# Side-chain changes in a minibinder against a globin domain

A lone tyrosine is the only aromatic residue in this binding site, a mostly helical surface where acidic side chains surround nonpolar ones. The target is a globin domain-containing protein from Alphaproteobacteria, and its partner is a 69-residue minibinder with a leading loop and two helices. All structures and outcomes here are computed rather than measured, so real binding may differ.

Target sequence: MSAVETTINPIEECLERIAEIHGDPTDLVYQRLFAKHPEMRELFLLDRDNSVKGNMLAQVIECFLDFTGDKHYATSLIATEKINHDQIGVPPETFETFFITVVETFREILGEHWTDHDERTWTNLIADLSKAVAQQ

Starting binder: QRTRERSPLGYSIKVVRFLNAMLDKAVRKMQRRLERMLADDSVSEEEKQAALAQLLAMKAQNARRRARQ

Predicted starting complex, target first:
């Protein structure tokens, strides 16, 4: 049996570059979210120092990572977060809006270093995740 | 070469450190916010209790994540 071929995970490579170039992207993600979707500010009125926002973004990034693999943890997390969001009246389309905003922010951070391969990789990931959210 | 060390779940160690740093920062900010809220008489008891529940949930989630590392 040949050795398992090791492939480069482009999602992980991109996240490593985000960490090196910028570090914690939380402020940029939420600044973009509220600029494009100002109605969403009401969902976060009590989180003035972005502590809840940082926790949510970390969960979403972990979800991205798991969805490049076996998807078991990501599926369980999405189910839990849909229940939590429903309890506070957050519409389900908000998941996709947030995913898109995160990727747009990563694209902005990387600038000229964002490749066509990155674009395809992240676009496909968001489409698959959004489908999974809709199916739960 | 900084990308190929893996956690038990198969993630890059650098990405795991990045996520944990984000979560640790979020917990520290939440702890300071709760301290300010507890000292502020104009903040309702319901808001104080909600903030405490959020902090406890964040800590529990971080503990579960670290157990998976």
């Amino acid at each position: 049996m040949s050795a398992v071929e090791t492939t480069i995970n482009p999602i992980e490579e991109c996240l490593e570059r985000i960490a090196e170039i910028h570090g914690d992207p939380t402020d940029l993600v939420y600044q973009r979210l509220f600029a494009k979707h100002p109605e969403m500010r009401e969902l976060f009125l009590l989180d003035r120092d972005n502590s809840v926002k940082g926790n949510m973004l970390a969960q979403v990034i972990e979800c991205f990572l798991d969805f490049t693999g076996d998807k078991h943890y990501a599926t369980s997390l999405i189910a839990t977060e849909k229940i939590n969001h429903d309890q506070i009246g957050v519409p389900p389309e908000t998941f996709e809006t947030f995913f898109i905003t995160v990727v747009e922010t990563f694209r902005e951070i990387l600038g000229e270093h964002w490749t066509d391969h990155d674009e395809r990789t992240w676009t496909n990931l968001i489409a698959d995740l959004s489908k999974a959210v809709a199916q739960q | 070469q900084r990308t190929r060390e893996r956690s038990p779940l198969g993630y890059s160690i650098k990405v795991v450190r990045f996520l944990n740093a984000m979560l640790d920062k979020a917990v520290r900010k939440m702890q300071r916010r709760l301290e300010r809220m507890l000292a502020d008489d104009s903040v309702s008891e319901e808001e104080k209790q909600a903030a405490l529940a959020q902090l406890l949930a964040m800590k529990a989630q971080n503990a579960r994540r670290r157990a998976r590392q």

Every mutation is in the binder. Each mutant is built on and compared with the reference, the best design so far, which at first is the starting binder.

1. F18W/M58R changes both helices. F18, in helix 1, rests on target A19, G23 and P25, while M58, in helix 2, touches target N55. Predicted affinity is maintained, and the reference stays. W18 additionally reaches target L15, I18 and I61 and hydrogen-bonds to the backbone of target G23, while R58 still meets target N55. There appears to be room for a larger ring, though the pair brings no net benefit.

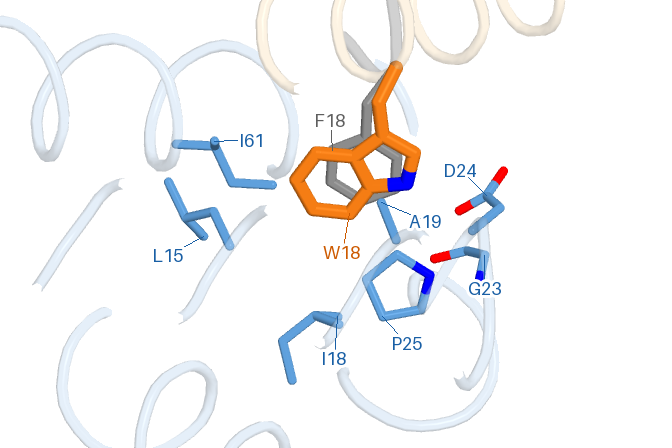
F18W near target A19, G23, P25 and I61, with the old side chain gray, the new one orange and target residues blue. In every panel, a dashed line is a polar contact in that particular model; the discussion ignores those that don't recur across predictions.

2. Q54M replaces a helix 2 glutamine that only grazes target V52. Where this mutation is made, modelled affinity is preserved, and the reference is unchanged. The methionine settles against target V52, but that contact is probably too peripheral to matter.

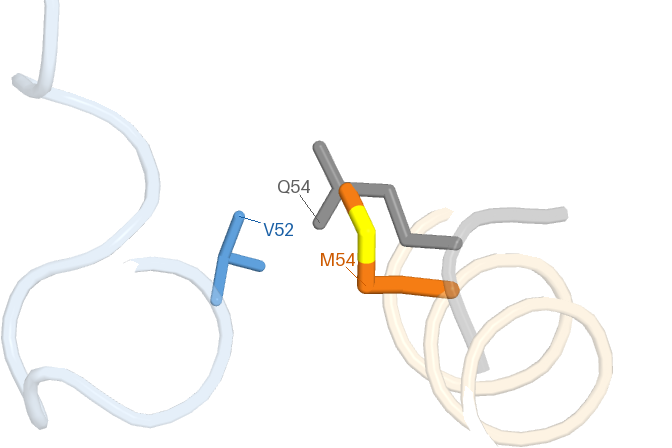
Q54M beside target V52.

3. R36G/R65I/R68N removes three arginines. R36 has no lasting target contact, whereas R65 and R68, in helix 2, both form salt bridges with target E62, and R68 also touches the target's tyrosine, Y73. The mutant shows a predicted gain in affinity and becomes the reference. I65 lies against target Q59, E62 and Y73, N68 stays on that tyrosine, and G36 remains unengaged. Binder N62 also gains a hydrogen bond to target N55. Nonpolar packing may suit this patch better than exposed salt bridges, though no single mutation can take the credit.

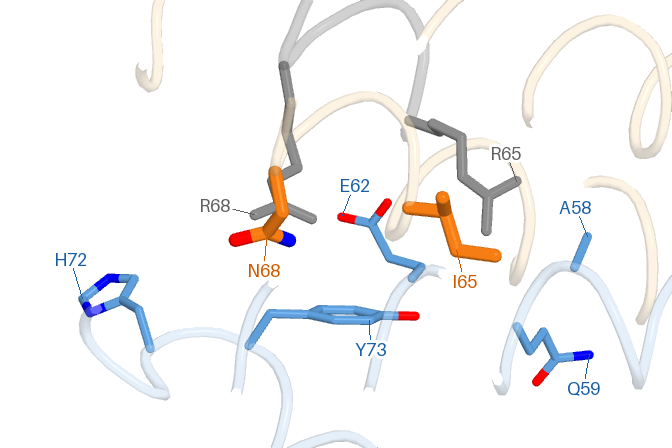
R65I and R68N with target Q59, E62 and Y73.

4. Q61S shortens a helix 2 residue that leans on target Q59 and hydrogen-bonds to it. Seemingly, this mutant's computed affinity is the same as that of the reference, so Q61 stays. Serine keeps the hydrogen bond, which suggests that glutamine's extra packing adds little.

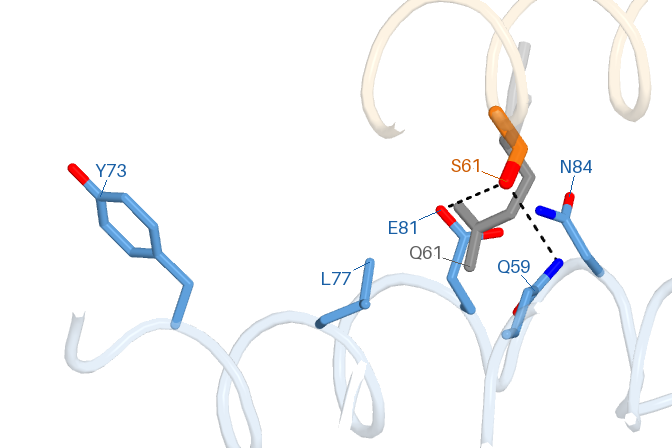
Q61S with target Q59, Y73 and E81.

5. M30Y puts a ring in helix 1 where methionine only brushes target D49 and S51. The mutation is predicted to spare affinity and is not carried forward. Y30 contacts target S51 and V52, and binder R33 pairs with target D47, but binder K29 leaves target S51. These shifts may offset one another.

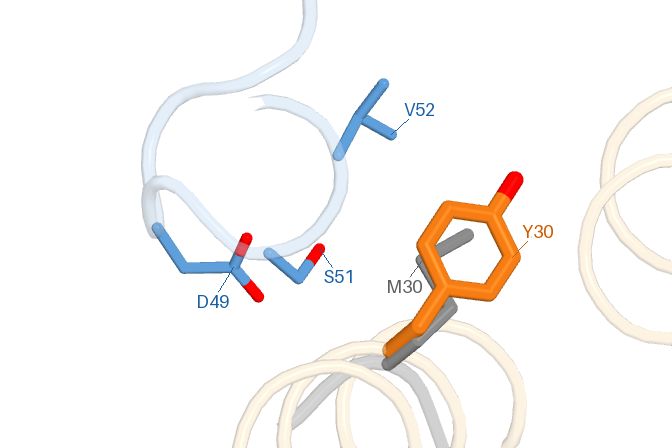
M30Y near target D49, S51 and V52.

6. R4I changes a loop arginine that touches target I8 and forms a salt bridge with target E16. Expected affinity following the mutation is maintained, and R4 is kept. Isoleucine holds only the contact with target I8, so the salt bridge probably contributes little, as is common in flexible, exposed segments.

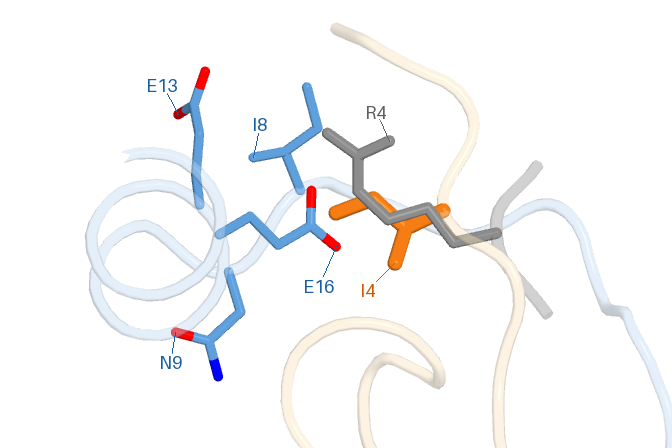
R4I near target I8 and E16.

7. L9G/Y11R alters the same loop, where L9 has no regular partner and Y11 rests on target L65. With these mutations, predicted affinity climbs, and both enter the reference. G9 remains unengaged, while R11 keeps the contact with target L65 and adds a salt bridge to target E62. In helix 2, binder R64 now touches target Y73, and binder N68 hydrogen-bonds to target E62 and D66. Arginine plausibly suits this spot by offering both a nonpolar stem and a charged tip, although the glycine may also help.

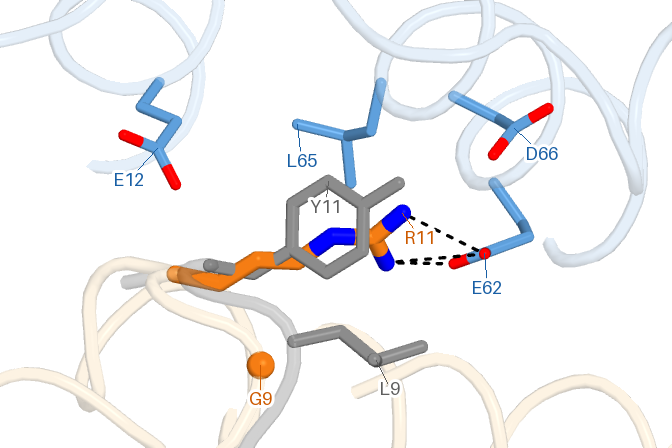
Y11R and L9G with target E12, E62, L65 and D66.

8. R64P replaces an arginine late in helix 2 that touches target Y73 and hydrogen-bonds to target S76. The result is a computed gain in affinity, making this mutant the reference. Proline keeps the tyrosine contact without the hydrogen bond. Elsewhere, binder M58 reaches target S51, while binder N68 loses its bond to target D66. The contacts do not clearly explain the gain; perhaps the rigid ring reshapes the helix end favorably.

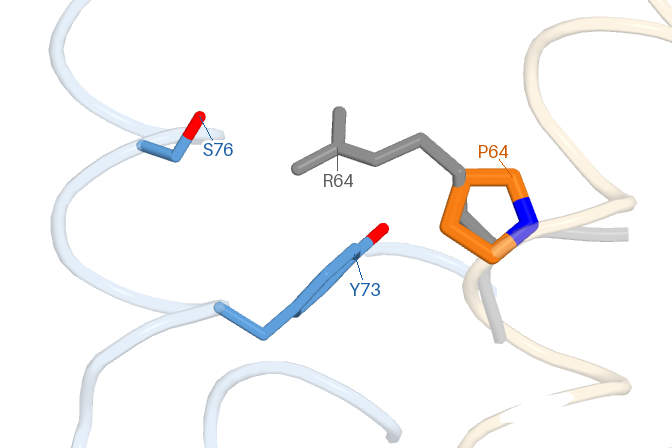
R64P beside target Y73 and S76.

9. L19A/L23F/P64I redistributes bulk in helix 1 and replaces the proline. L19 covers target A58, I61 and E62, L23 touches target A58, and P64 meets target Y73. This mutant's predicted affinity seems lower, and the reference stands. F23 spreads over target N55, A58, Q59 and E62, but A19 scarcely reaches the target and I64 makes no lasting contact. The added ring probably cannot repay the packing lost at the other two positions, though the effects are not separated.

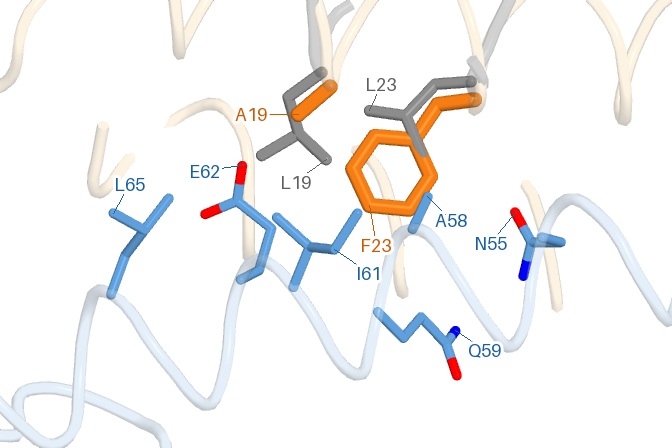
L23F and L19A with target N55, A58, Q59, I61 and E62.

10. F18I/K29Y/N62Y changes three interface residues. F18 sits on target A19, G23 and P25, K29 touches target S51 and bonds to the backbone of target D49, and N62 hydrogen-bonds to target N55. Together, the mutations severely compromise modelled affinity and are dropped. I18 covers much the same patch, Y29 shifts to target N50 and S51, and Y62 loses the hydrogen bond. Binder V15, L19 and A26 also lose contacts, suggesting that helix 1 sits less snugly, but the cause cannot be assigned to one mutation.

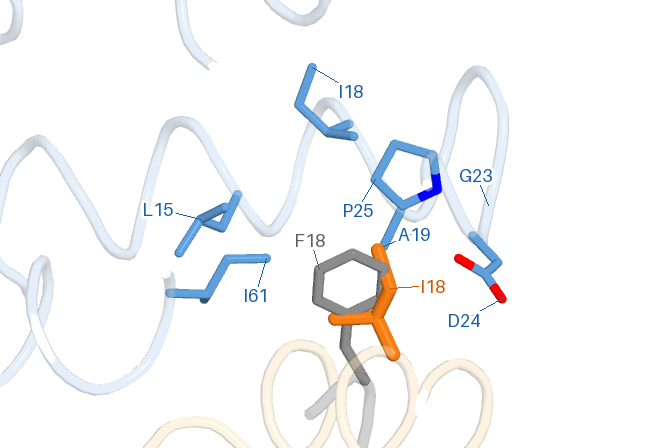
F18I near target A19, G23, D24 and P25.

11. R6P replaces a loop arginine that forms a salt bridge with target E12. Predicted affinity is maintained relative to the reference, which keeps R6. Proline finds no steady partner, so this salt bridge also looks dispensable.

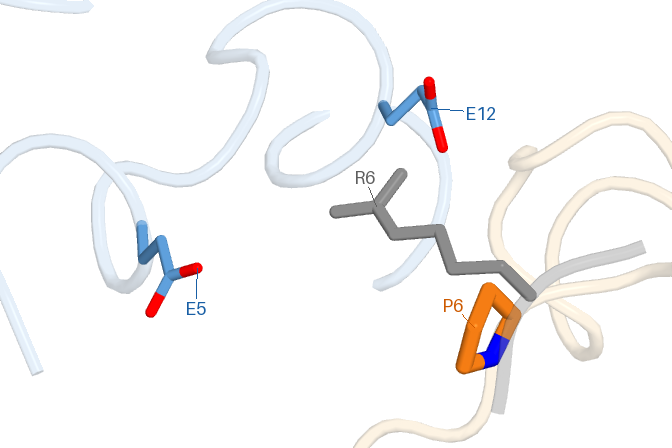
R6P with target E5 and E12.

12. R11N/N62T changes the arginine that spans target E62 and L65, along with the asparagine bonded to target N55. Where these mutations are made, expected affinity falls sharply, and neither is kept. N11 hydrogen-bonds to target E12 instead, and T62 has no lasting contact. Losing either set of interactions could account for the drop, and both may contribute.

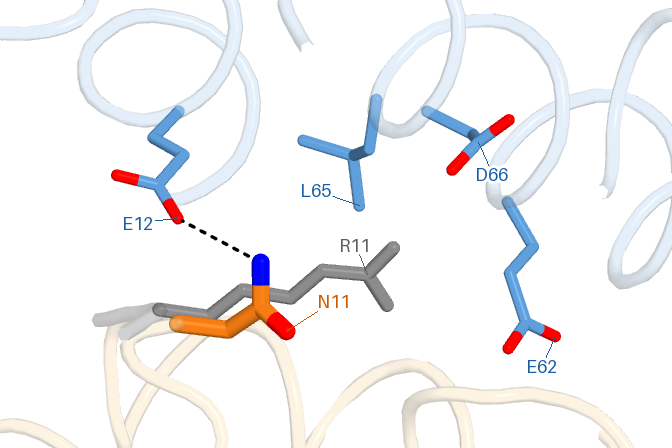
R11N with target E12, E62 and L65.

13. R4G/F18S shrinks R4, which has no steady contact in the current reference, and F18, which lies on target A19, G23 and P25. The mutant shows a large predicted loss in affinity and is set aside. It cannot be placed reliably on the target, so its contacts are unknown. Since position 4 tolerates isoleucine, the likelier cause is the exchange of a large nonpolar ring for a small polar group at position 18.

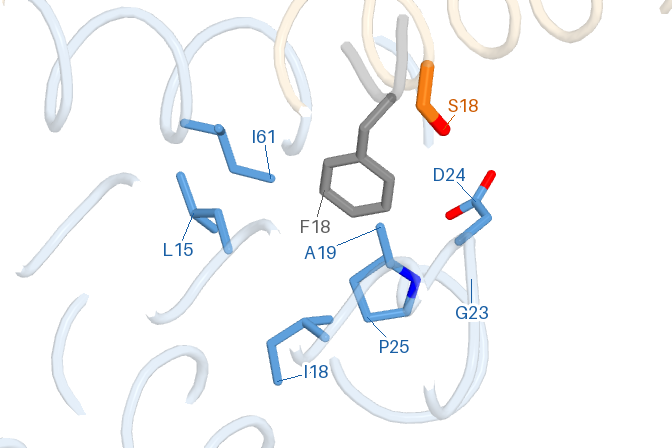
F18S, laid onto the earlier design's pose, near target A19, G23 and P25.

14. E5R reverses the charge of a loop residue that has no regular target partner. Seemingly, computed affinity is the same, and the reference remains. The arginine is equally unengaged, suggesting that extra positive charge does little without a specific partner, even near an acidic surface.

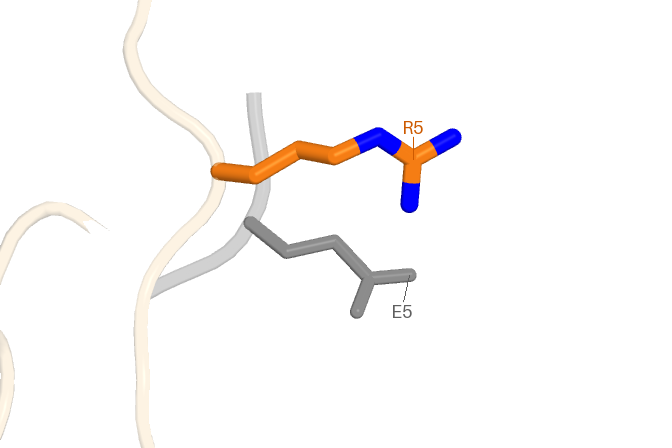
E5R, with no target residue close enough to be drawn.

15. I65N puts a polar side chain of similar size in place of the isoleucine lying against target Q59, E62 and Y73. The mutation is predicted to compromise affinity heavily, so I65 stays. Asparagine hydrogen-bonds to target Q59 and Y73 and still touches target E62, but binder L19 and N68 lose their contacts with that glutamate. The new bonds probably fail to repay the cost of stripping water from an amide and giving up nonpolar packing.

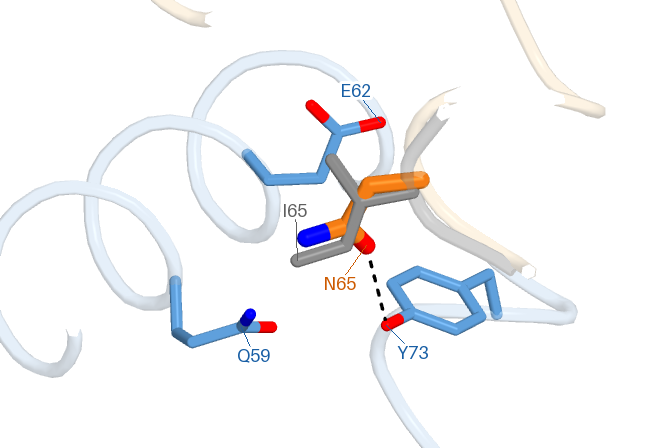
I65N among target Q59, E62 and Y73.

16. K14R exchanges basic residues in helix 1, where lysine touches target E16 and forms a salt bridge with target E20. Modelled affinity following the exchange is maintained, and K14 is kept. Arginine moves the salt bridge to target E16, apparently an even trade.

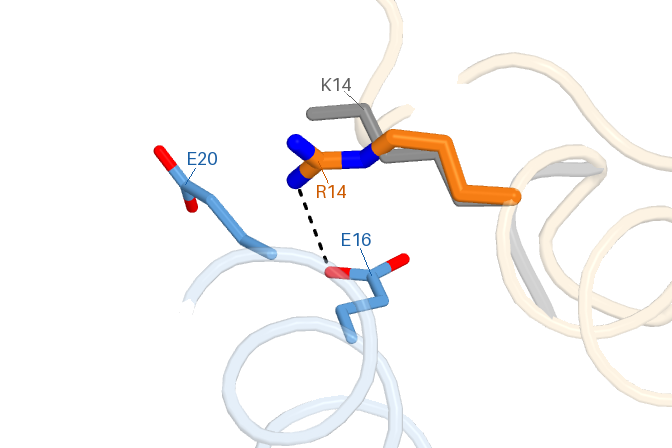
K14R with target E16 and E20.

The best design overall is mutant 8, which carries L9G/Y11R/R36G/R64P/R65I/R68N. Its predicted affinity is far higher than that of the starting binder, and its interface is modelled with confidence.

Final binder: QRTRERSPGGRSIKVVRFLNAMLDKAVRKMQRRLEGMLADDSVSEEEKQAALAQLLAMKAQNAPIRANQ

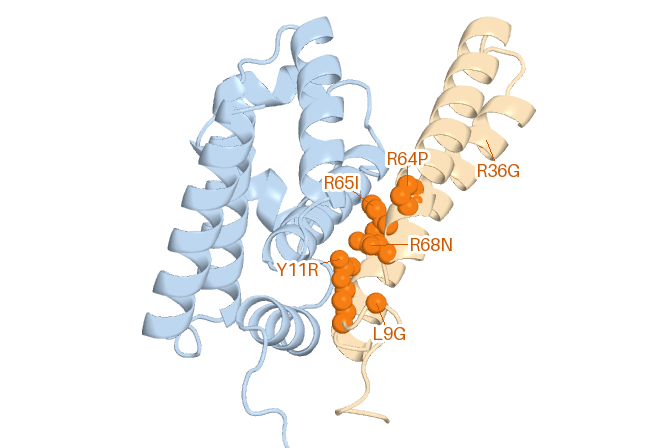
The final complex, with the target pale blue, the binder pale orange and the side chains that differ from the start as orange spheres.

Against this target, the predictions favor a nonpolar face on helix 1, where binder V15, F18, L19, M22 and L23 cover target L15, A19, P25, A58, I61 and L65. An aromatic ring at position 18 and a leucine at 19 look safest, although their replacements appear only alongside other mutations. On helix 2, the clearest preference is for nonpolar isoleucine over asparagine at 65, against target Q59, E62 and Y73. Next to it, proline at 64 is favored over arginine.

Among polar residues, the favored design has binder R11 and N68 engaging target E62 and binder N62 bonding to target N55, though none is tested alone. Binder positions 4, 5, 6, 14, 30, 54 and 61 accept the substitutions tried with little predicted effect. The predictions argue against shrinking the central nonpolar side chains or trading them for polar ones, even when the trade adds hydrogen bonds.